Swaps in a minibinder against a DUF1353 domain-containing protein

The binder covered an exposed strand edge, the loops beside it and a little helical surface on its target, a DUF1353 domain-containing protein from a marine sediment metagenome. All structures and binding effects here were computed, not measured.

Target sequence: MSSFTSPLIVKVLGKHKFELFRSFTFHVDSRYSKELIRVPKGFITDFASVPKAFWSIIPPYGKYTKAAVLHDYLYKYHGFVSGNQTISYTRKEADQLFLKAMEVLGVGRIKRWIMYQAVRRFGAKAWNK

Starting binder, 63 residues: QPPPLHIHPEGYSEEFEKLVKLLQKRRIKGSILVDLLWDYLQKKGGPKSFIITIDEDDEEEEQ

Modelled complex:
């Protein structure tokens, strides 16, 4: 069963721009993988991986925020570090993890599906920066 | 009811702390609250950022 380990605590750097004050971890526990994805303290996020047209559906201060930060992290690095290894993700895998993270946080089925489709259809530009 | 996010006003002016408490009582939408406090701090000398805890329990469910 997938889960988040800790609350989201951030330093406000501007409108829609934050720096993580403490790290958080998403535990991926699926039939096909078990992974610990840590978003580190100091990571700066501006939600670039989520198209701006959809920001009204993802309020930056609600239950999707941690999932959006995780998604932004995966988009920036195309993966994450686990111990001494770098684990690569495709854009589709990052988007699928975003959907799962929203589900874990209790985001409604319709809303999380809309957000998943948004990043599937419009996320390539942010991914390829 | 408390607002959807917690703002850490420690180390700021008494006016800032009072403003945070007043706005938190009003249950203002979190994005508006943070933007107002950010704008306030940019106009006044002193610290230019603050720390928030974003509450995971906010309800924005749709069917």
């Amino acid at each position: 069963m997938s889960s988040f380990t800790s609350p989201l605590i951030v330093k406000v750097l501007g409108k829609h721009k934050f720096e993580l004050f403490r790290s958080f971890t998403f535990h991926v526990d699926s039939r096909y993988s078990k992974e610990l994805i840590r978003v580190p303290k100091g990571f700066i996020t501006d939600f670039a991986s989520v198209p701006k047209a959809f920001w009204s559906i993802i309020p930056p201060y609600g239950k999707y925020t941690k999932a959006a930060v995780l998604h932004d992290y995966l988009y920036k690095y195309h993966g994450f570090v686990s111990g001494n290894q770098t684990i690569s993700y495709t854009r589709k895998e990052a988007d699928q993890l975003f959907l799962k993270a929203m589900e874990v946080l209790g985001v409604g089925r319709i809303k999380r599906w809309i957000m998943y489709q948004a990043v599937r259809r419009f996320g390539a530009k942010a991914w390829n920066k | 009811q408390p607002p959807p996010l917690h703002i850490h006003p420690e180390g700021y002016s008494e006016e800032f702390e009072k403003l945070v408490k007043l706005l938190q009582k009003r249950r203002i939408k979190g994005s508006i609250l943070v933007d107002l406090l950010w704008d306030y701090l940019q106009k006044k000398g002193g610290p230019k950022s603050f720390i928030i805890t974003i509450d995971e329990d906010d309800e924005e469910e749709e069917q």

The binder's second strand and the preceding loop made backbone hydrogen bonds to target Leu8, Val10 and Val12, while its second helix lay across target residues 12–15 and Tyr61. Each trial made swaps in the parent sequence, meaning the best binder so far.

1. Gly30Ala and Asp35Glu changed second-helix residues that grazed target Tyr61 and lay against target Lys15, respectively; Glu61Asp shortened a tail residue brushing target Lys63 and Gly108. The variant was predicted to be the stronger binder and became the parent sequence. Ala30 now rested on Tyr61, Glu35 kept Lys15, and Asp61 met target Val107 and Gly108 and formed a salt bridge with target Lys111. The added methyl or the new charge pair may have helped.

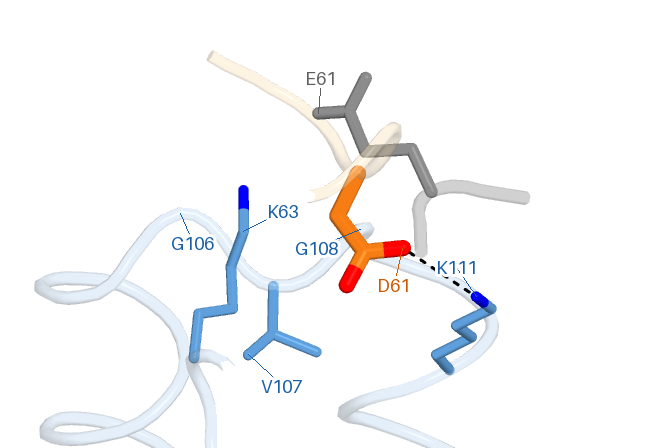
Glu61Asp with target Lys63, Val107, Gly108 and Lys111, showing the old side chain in gray, the new in orange and the target in blue. Each close-up shows one of several predicted models, with close polar atoms joined by dashes; the description keeps to bonds found in a majority of the models.

2. Ile52Gln replaced a strand residue lying against target Val10 and Val12, and Glu62Asp a tail residue with no steady partner. The prediction flagged a large affinity loss. No reliable bound structure emerged, probably because a polar amide suited those valines poorly.

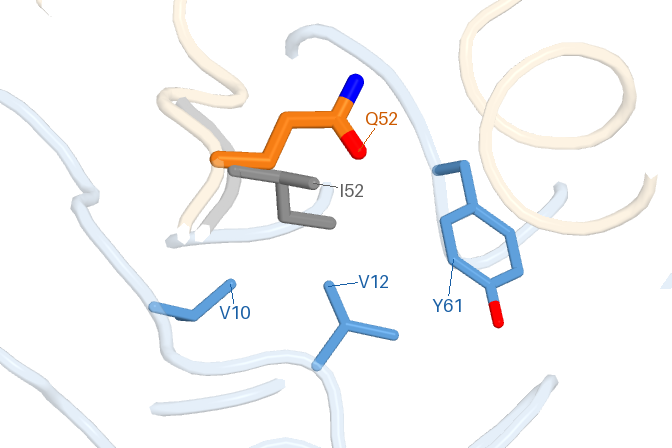
Ile52Gln with target Val10, Val12 and Tyr61.

3. Lys25Arg, in the first helix, and Glu62Asn changed residues without lasting target contacts. With them, the modelled grip was about the same, and the parent sequence stayed. Neither new side chain engaged the target, which likely explained the indifference.

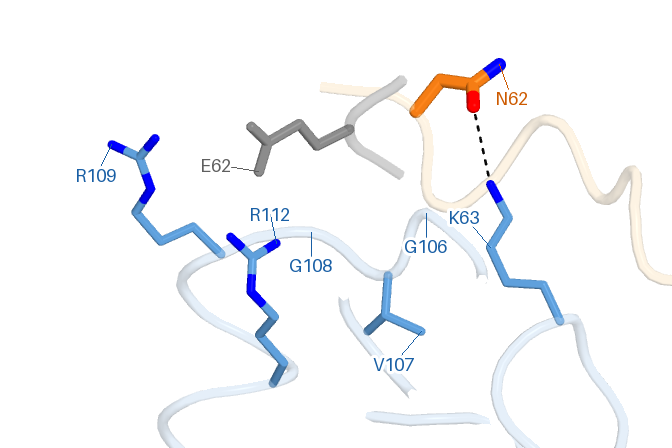
Glu62Asn with target Lys63, Arg109 and Arg112.

4. Ser31Lys, Glu35Asp and Thr53Glu altered residues touching target Tyr61, Lys15 and Ile9, respectively, and came with Glu62Asn. Predicted binding was neither stronger nor weaker, and the swaps were dropped. Lys31 reached target Trp55, Pro60 and the Lys15 backbone, Glu53 added target Pro7, and Asn62 hydrogen-bonded to target Lys63. The cost of taking polar groups out of water may have offset these contacts.

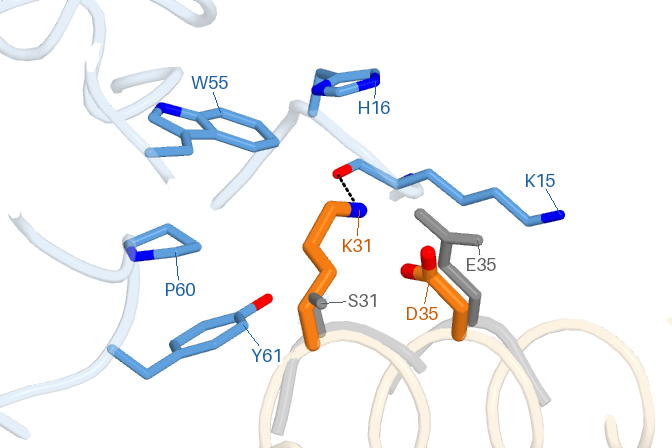
Ser31Lys and Glu35Asp with target Lys15, Trp55, Pro60 and Tyr61.

5. Trp38Phe shrank the ring covering target residues 12–15, while Ser49Met and Thr53Ile changed the neighbours of target Lys11 and Ile9. Ile54Gln replaced a side chain set among target Leu8, Phe47, Tyr61 and Thr65. The calculation signalled a steep fall in affinity and gave no dependable pose. The smaller ring and a polar group in a largely hydrophobic site were plausible causes, though neither was isolated.

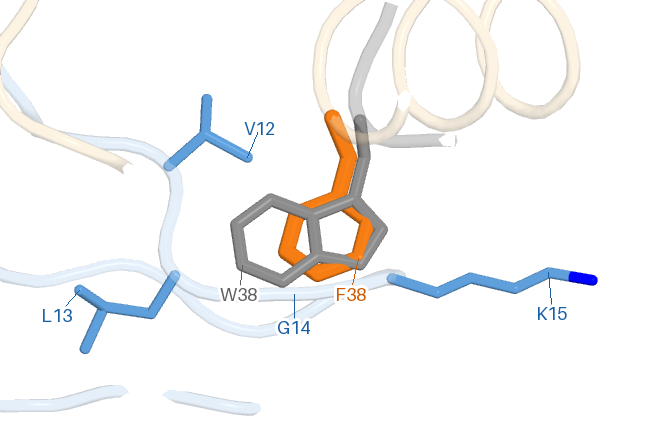
Trp38Phe with target Val12, Leu13, Gly14 and Lys15.

6. Asp61Gln removed the charge paired with target Lys111, and Glu62Gly trimmed its unengaged neighbour. This binder was expected to grip about as well, and was not adopted. Neither new residue held the target, suggesting that the tail's salt bridge had been worth little.

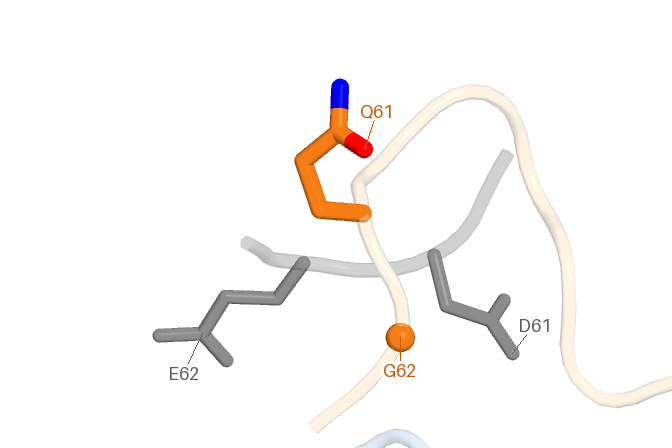
Asp61Gln and Glu62Gly, with the old binder laid onto the new pose.

7. Asp39Met replaced the salt-bridge partner of target Lys15, Glu59Asp shortened a residue against target Lys63, and Glu62Val changed a free one. The variant was computed to bind much like the parent sequence, which stayed. Met39 and Asp59 lost those contacts, and binder Trp38 left Lys15, so these interactions appeared dispensable.

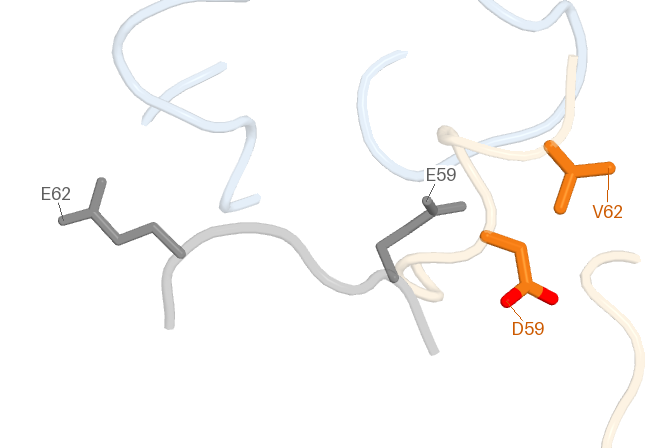
Glu59Asp and Glu62Val, with the old binder superposed on the new pose.

8. Glu14Pro, in the first helix, and Glu62Asn removed acids that had no steady target partner. The prediction pointed to little change in affinity, and neither was kept. Both positions remained unengaged, the likely reason.

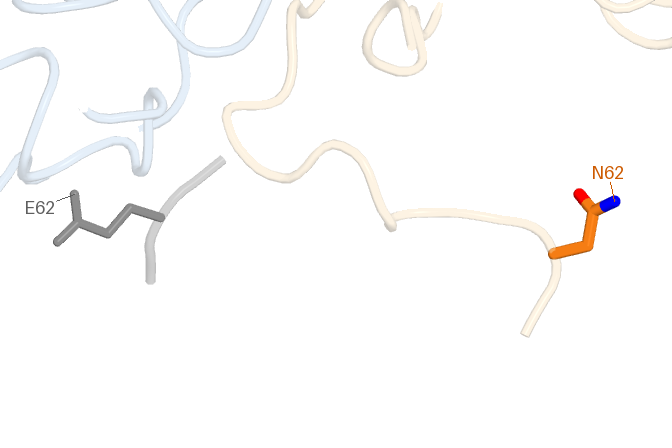
Glu62Asn, with the old binder overlaid on the new pose.

9. Thr53Glu changed the strand residue on target Ile9, alongside Lys18Ala, Asp57Val and Glu62Asp at positions lacking stable contacts. The modelled grip improved, and all four were carried forward. Glu53 spanned target Pro7 and Ile9, Val57 skimmed target residues 61–63, and binder Asp58 settled against target Lys63. Glutamate's reach may have helped, although it had brought no net gain among the swaps of trial 4.

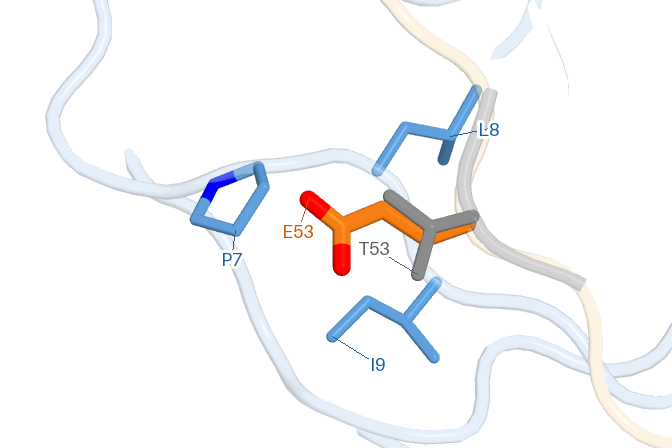
Thr53Glu with target Pro7, Leu8 and Ile9.

10. Val34Met lengthened a helix residue touching target Val12 and Tyr61, Asp58Glu extended the partner of target Lys63, and Glu60Trp changed a free tail residue. This was the weaker binder by prediction. Glu58 kept its hydrogen bond to the Lys63 backbone, but Met34 traded Val12 for target Phe18, and binder Leu5 and Ala30 came off Tyr61. The longer methionine may have disturbed a close fit.

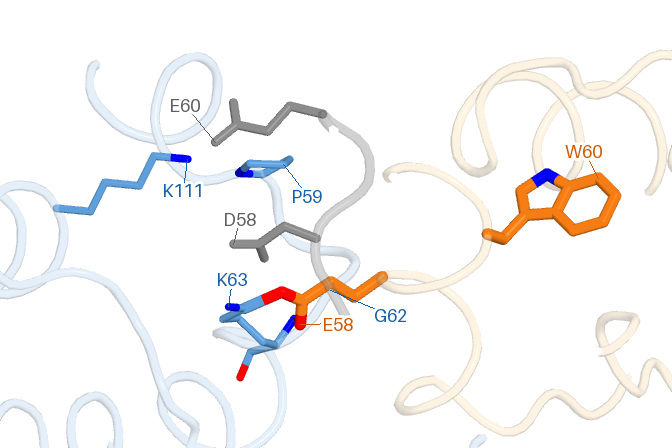
Asp58Glu and Glu60Trp with target Pro59, Gly62, Lys63 and Lys111.

11. Tyr12Gln replaced an unengaged loop residue, and Asp55Asn neutralized one brushing target Gly62 and Lys63. The calculation flagged an affinity gain, and both entered the parent sequence. The contacts were essentially unchanged and did not explain it.

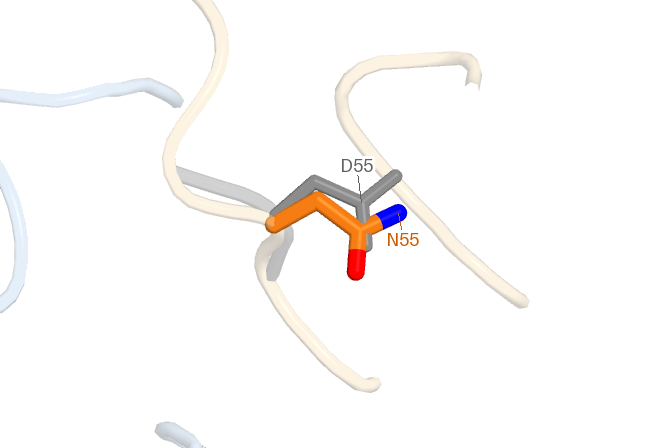
Close-up of Asp55Asn.

12. Glu35Met and Ser49Asp changed residues on target Lys15 and Lys11. Ile51Met altered the strand over target Lys11 and Phe21, and Glu53Met over target Pro7 and Ile9. This binder was predicted to grip worse. The methionines kept those partners, but Asp49 only grazed the target, and binder Trp38 and Asp39 let go of Lys15. Since trial 7 had tolerated the Lys15 losses, looser packing at binder position 49 or losing a strand-favoring isoleucine seemed likelier causes.

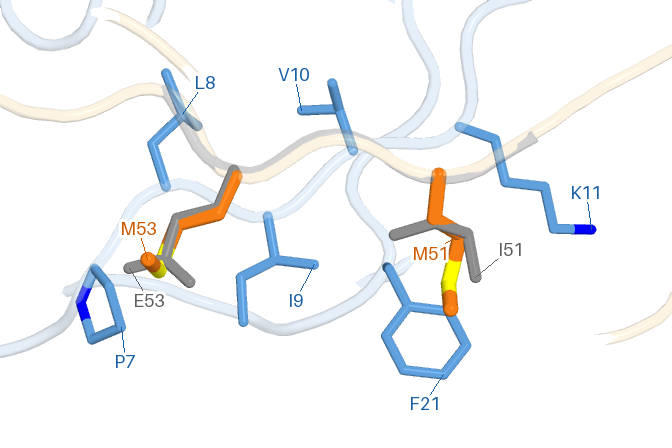
Ile51Met and Glu53Met with target Pro7, Ile9, Lys11 and Phe21.

13. Ile54Val shortened the side chain against target Leu8, Phe47, Tyr61 and Thr65, while Glu14Pro, Leu33Met and Gly45Pro fell outside the interface. The variant was computed to bind more strongly and became the parent sequence. Val54 gave up only Phe47, and binder Ile52 gained target Tyr61. Valine may have seated the strand better, or the prolines stiffened the binder; the effects could not be separated.

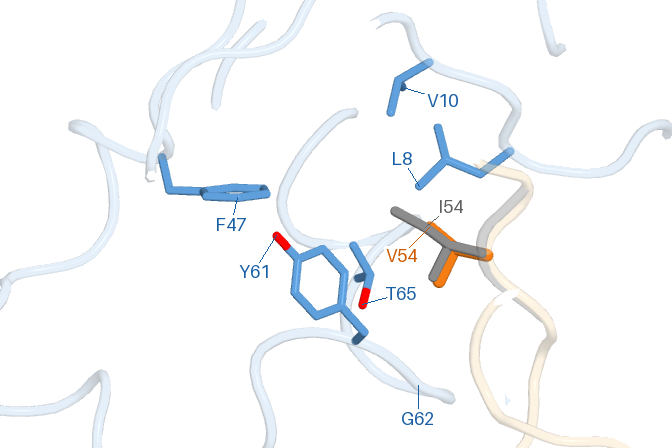
Ile54Val with target Leu8, Phe47, Tyr61 and Thr65.

14. Ser49Tyr enlarged the residue on target Lys11, and Phe50Lys replaced one that leaned on target Val12 and paired with its backbone. The prediction indicated a severe affinity loss, with no trustworthy pose. A charge beside Val12, or crowding by tyrosine, may have disrupted the pairing.

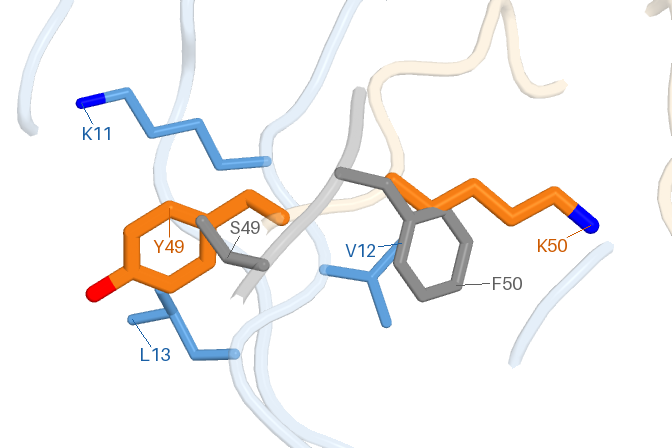
Phe50Lys and Ser49Tyr with target Lys11, Val12 and Leu13.

15. Glu35Asp shortened the residue on target Lys15, Glu53Thr the one over target Pro7 and Ile9, and Glu56Asp the one against target Lys66 and Leu105. Val57Asp changed a residue skimming target residues 61–63. The modelled grip weakened. Thr53 lost Pro7, Asp56 kept the Lys66 salt bridge but lost its packing, and binder Asp58 lost its hydrogen bond to target Lys63. Shorter reach was a plausible cause.

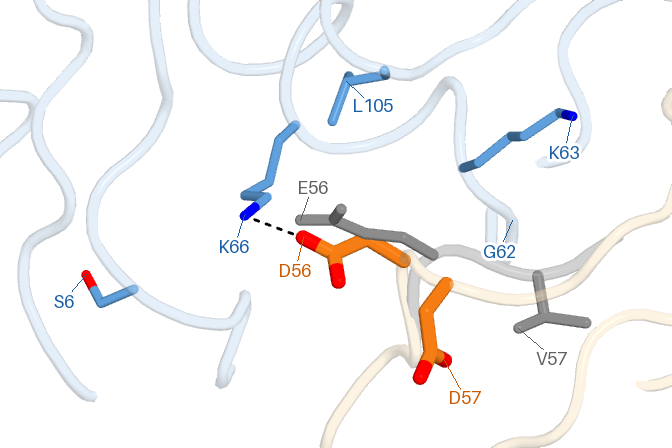
Glu56Asp and Val57Asp with target Lys63, Lys66 and Leu105.

16. Pro4Arg and Asn55Arg changed loop residues lightly touching target Tyr61 and Gly62–Lys63, respectively. Glu35Tyr put a ring beside target Lys15, and Val54Ile enlarged the residue on target Leu8, Tyr61 and Thr65. The variant was predicted to be much the weaker binder. Ile54 kept its partners, but Arg55 disengaged, binder Trp38 and Asp39 left Lys15, and binder Asp58 lost its hydrogen bond. Added positive charge near the target's lysines may have contributed.

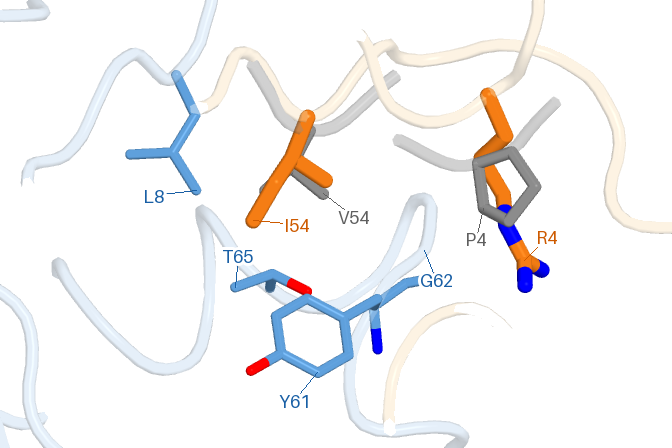
Val54Ile and Pro4Arg with target Leu8, Tyr61, Gly62 and Thr65.

17. Gln1Gly and Pro3His changed N-terminal residues with no steady hold on the target. The calculation signalled higher affinity, and both were kept. Neither engaged the target, but binder Pro4 now rested on target Tyr61, so the benefit may have been indirect.

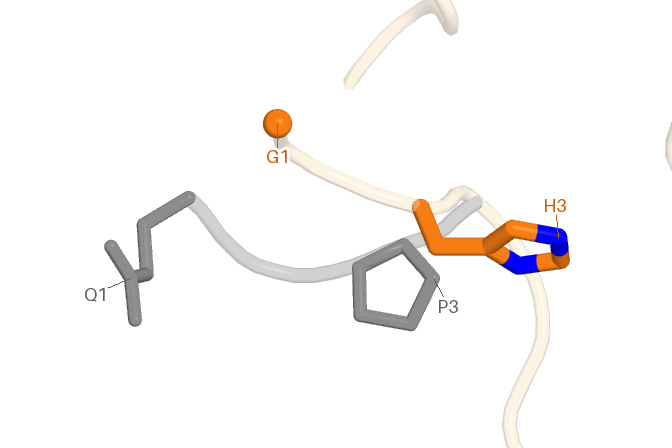
Gln1Gly and Pro3His, with the old binder laid onto the new pose.

The best design came from trial 17 and also carried the swaps of trials 1, 9, 11 and 13. It was predicted to bind far better than the start, with a confidently modelled interface.

Final binder: GPHPLHIHPEGQSPEFEALVKLLQKRRIKASIMVELLWDYLQKKPGPKSFIIEVNEVDEEDDQ

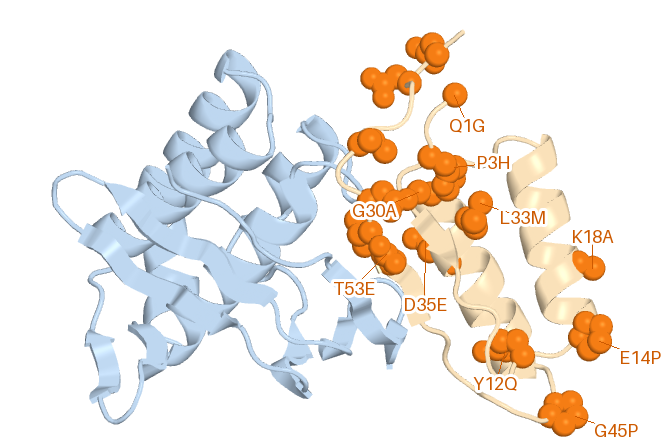
The final complex, with the target pale blue, the binder pale orange and side chains that differ from the start as orange spheres.

The predictions favored backbone pairing of binder residues 50, 52 and 54 with target Val12, Val10 and Leu8, backed by hydrophobic side chains: phenylalanine at 50, isoleucine at 51 and 52, and valine or isoleucine at 54. On the binder's helix they favored alanine at 30 and a compact valine at 34 against target Tyr61, with tryptophan at 38 across target residues 12–15. At the rim, they favored glutamate's reach at binder positions 53 and 56, and a hydrogen bond from 58 to the target Lys63 backbone. Salt bridges from binder positions 39 and 61 seemed optional. The changes to avoid, each inferred from grouped swaps, were polar side chains at binder positions 50, 52 or 54, a longer one at 34, a smaller ring at 38, and arginines near the target's 61–63 loop.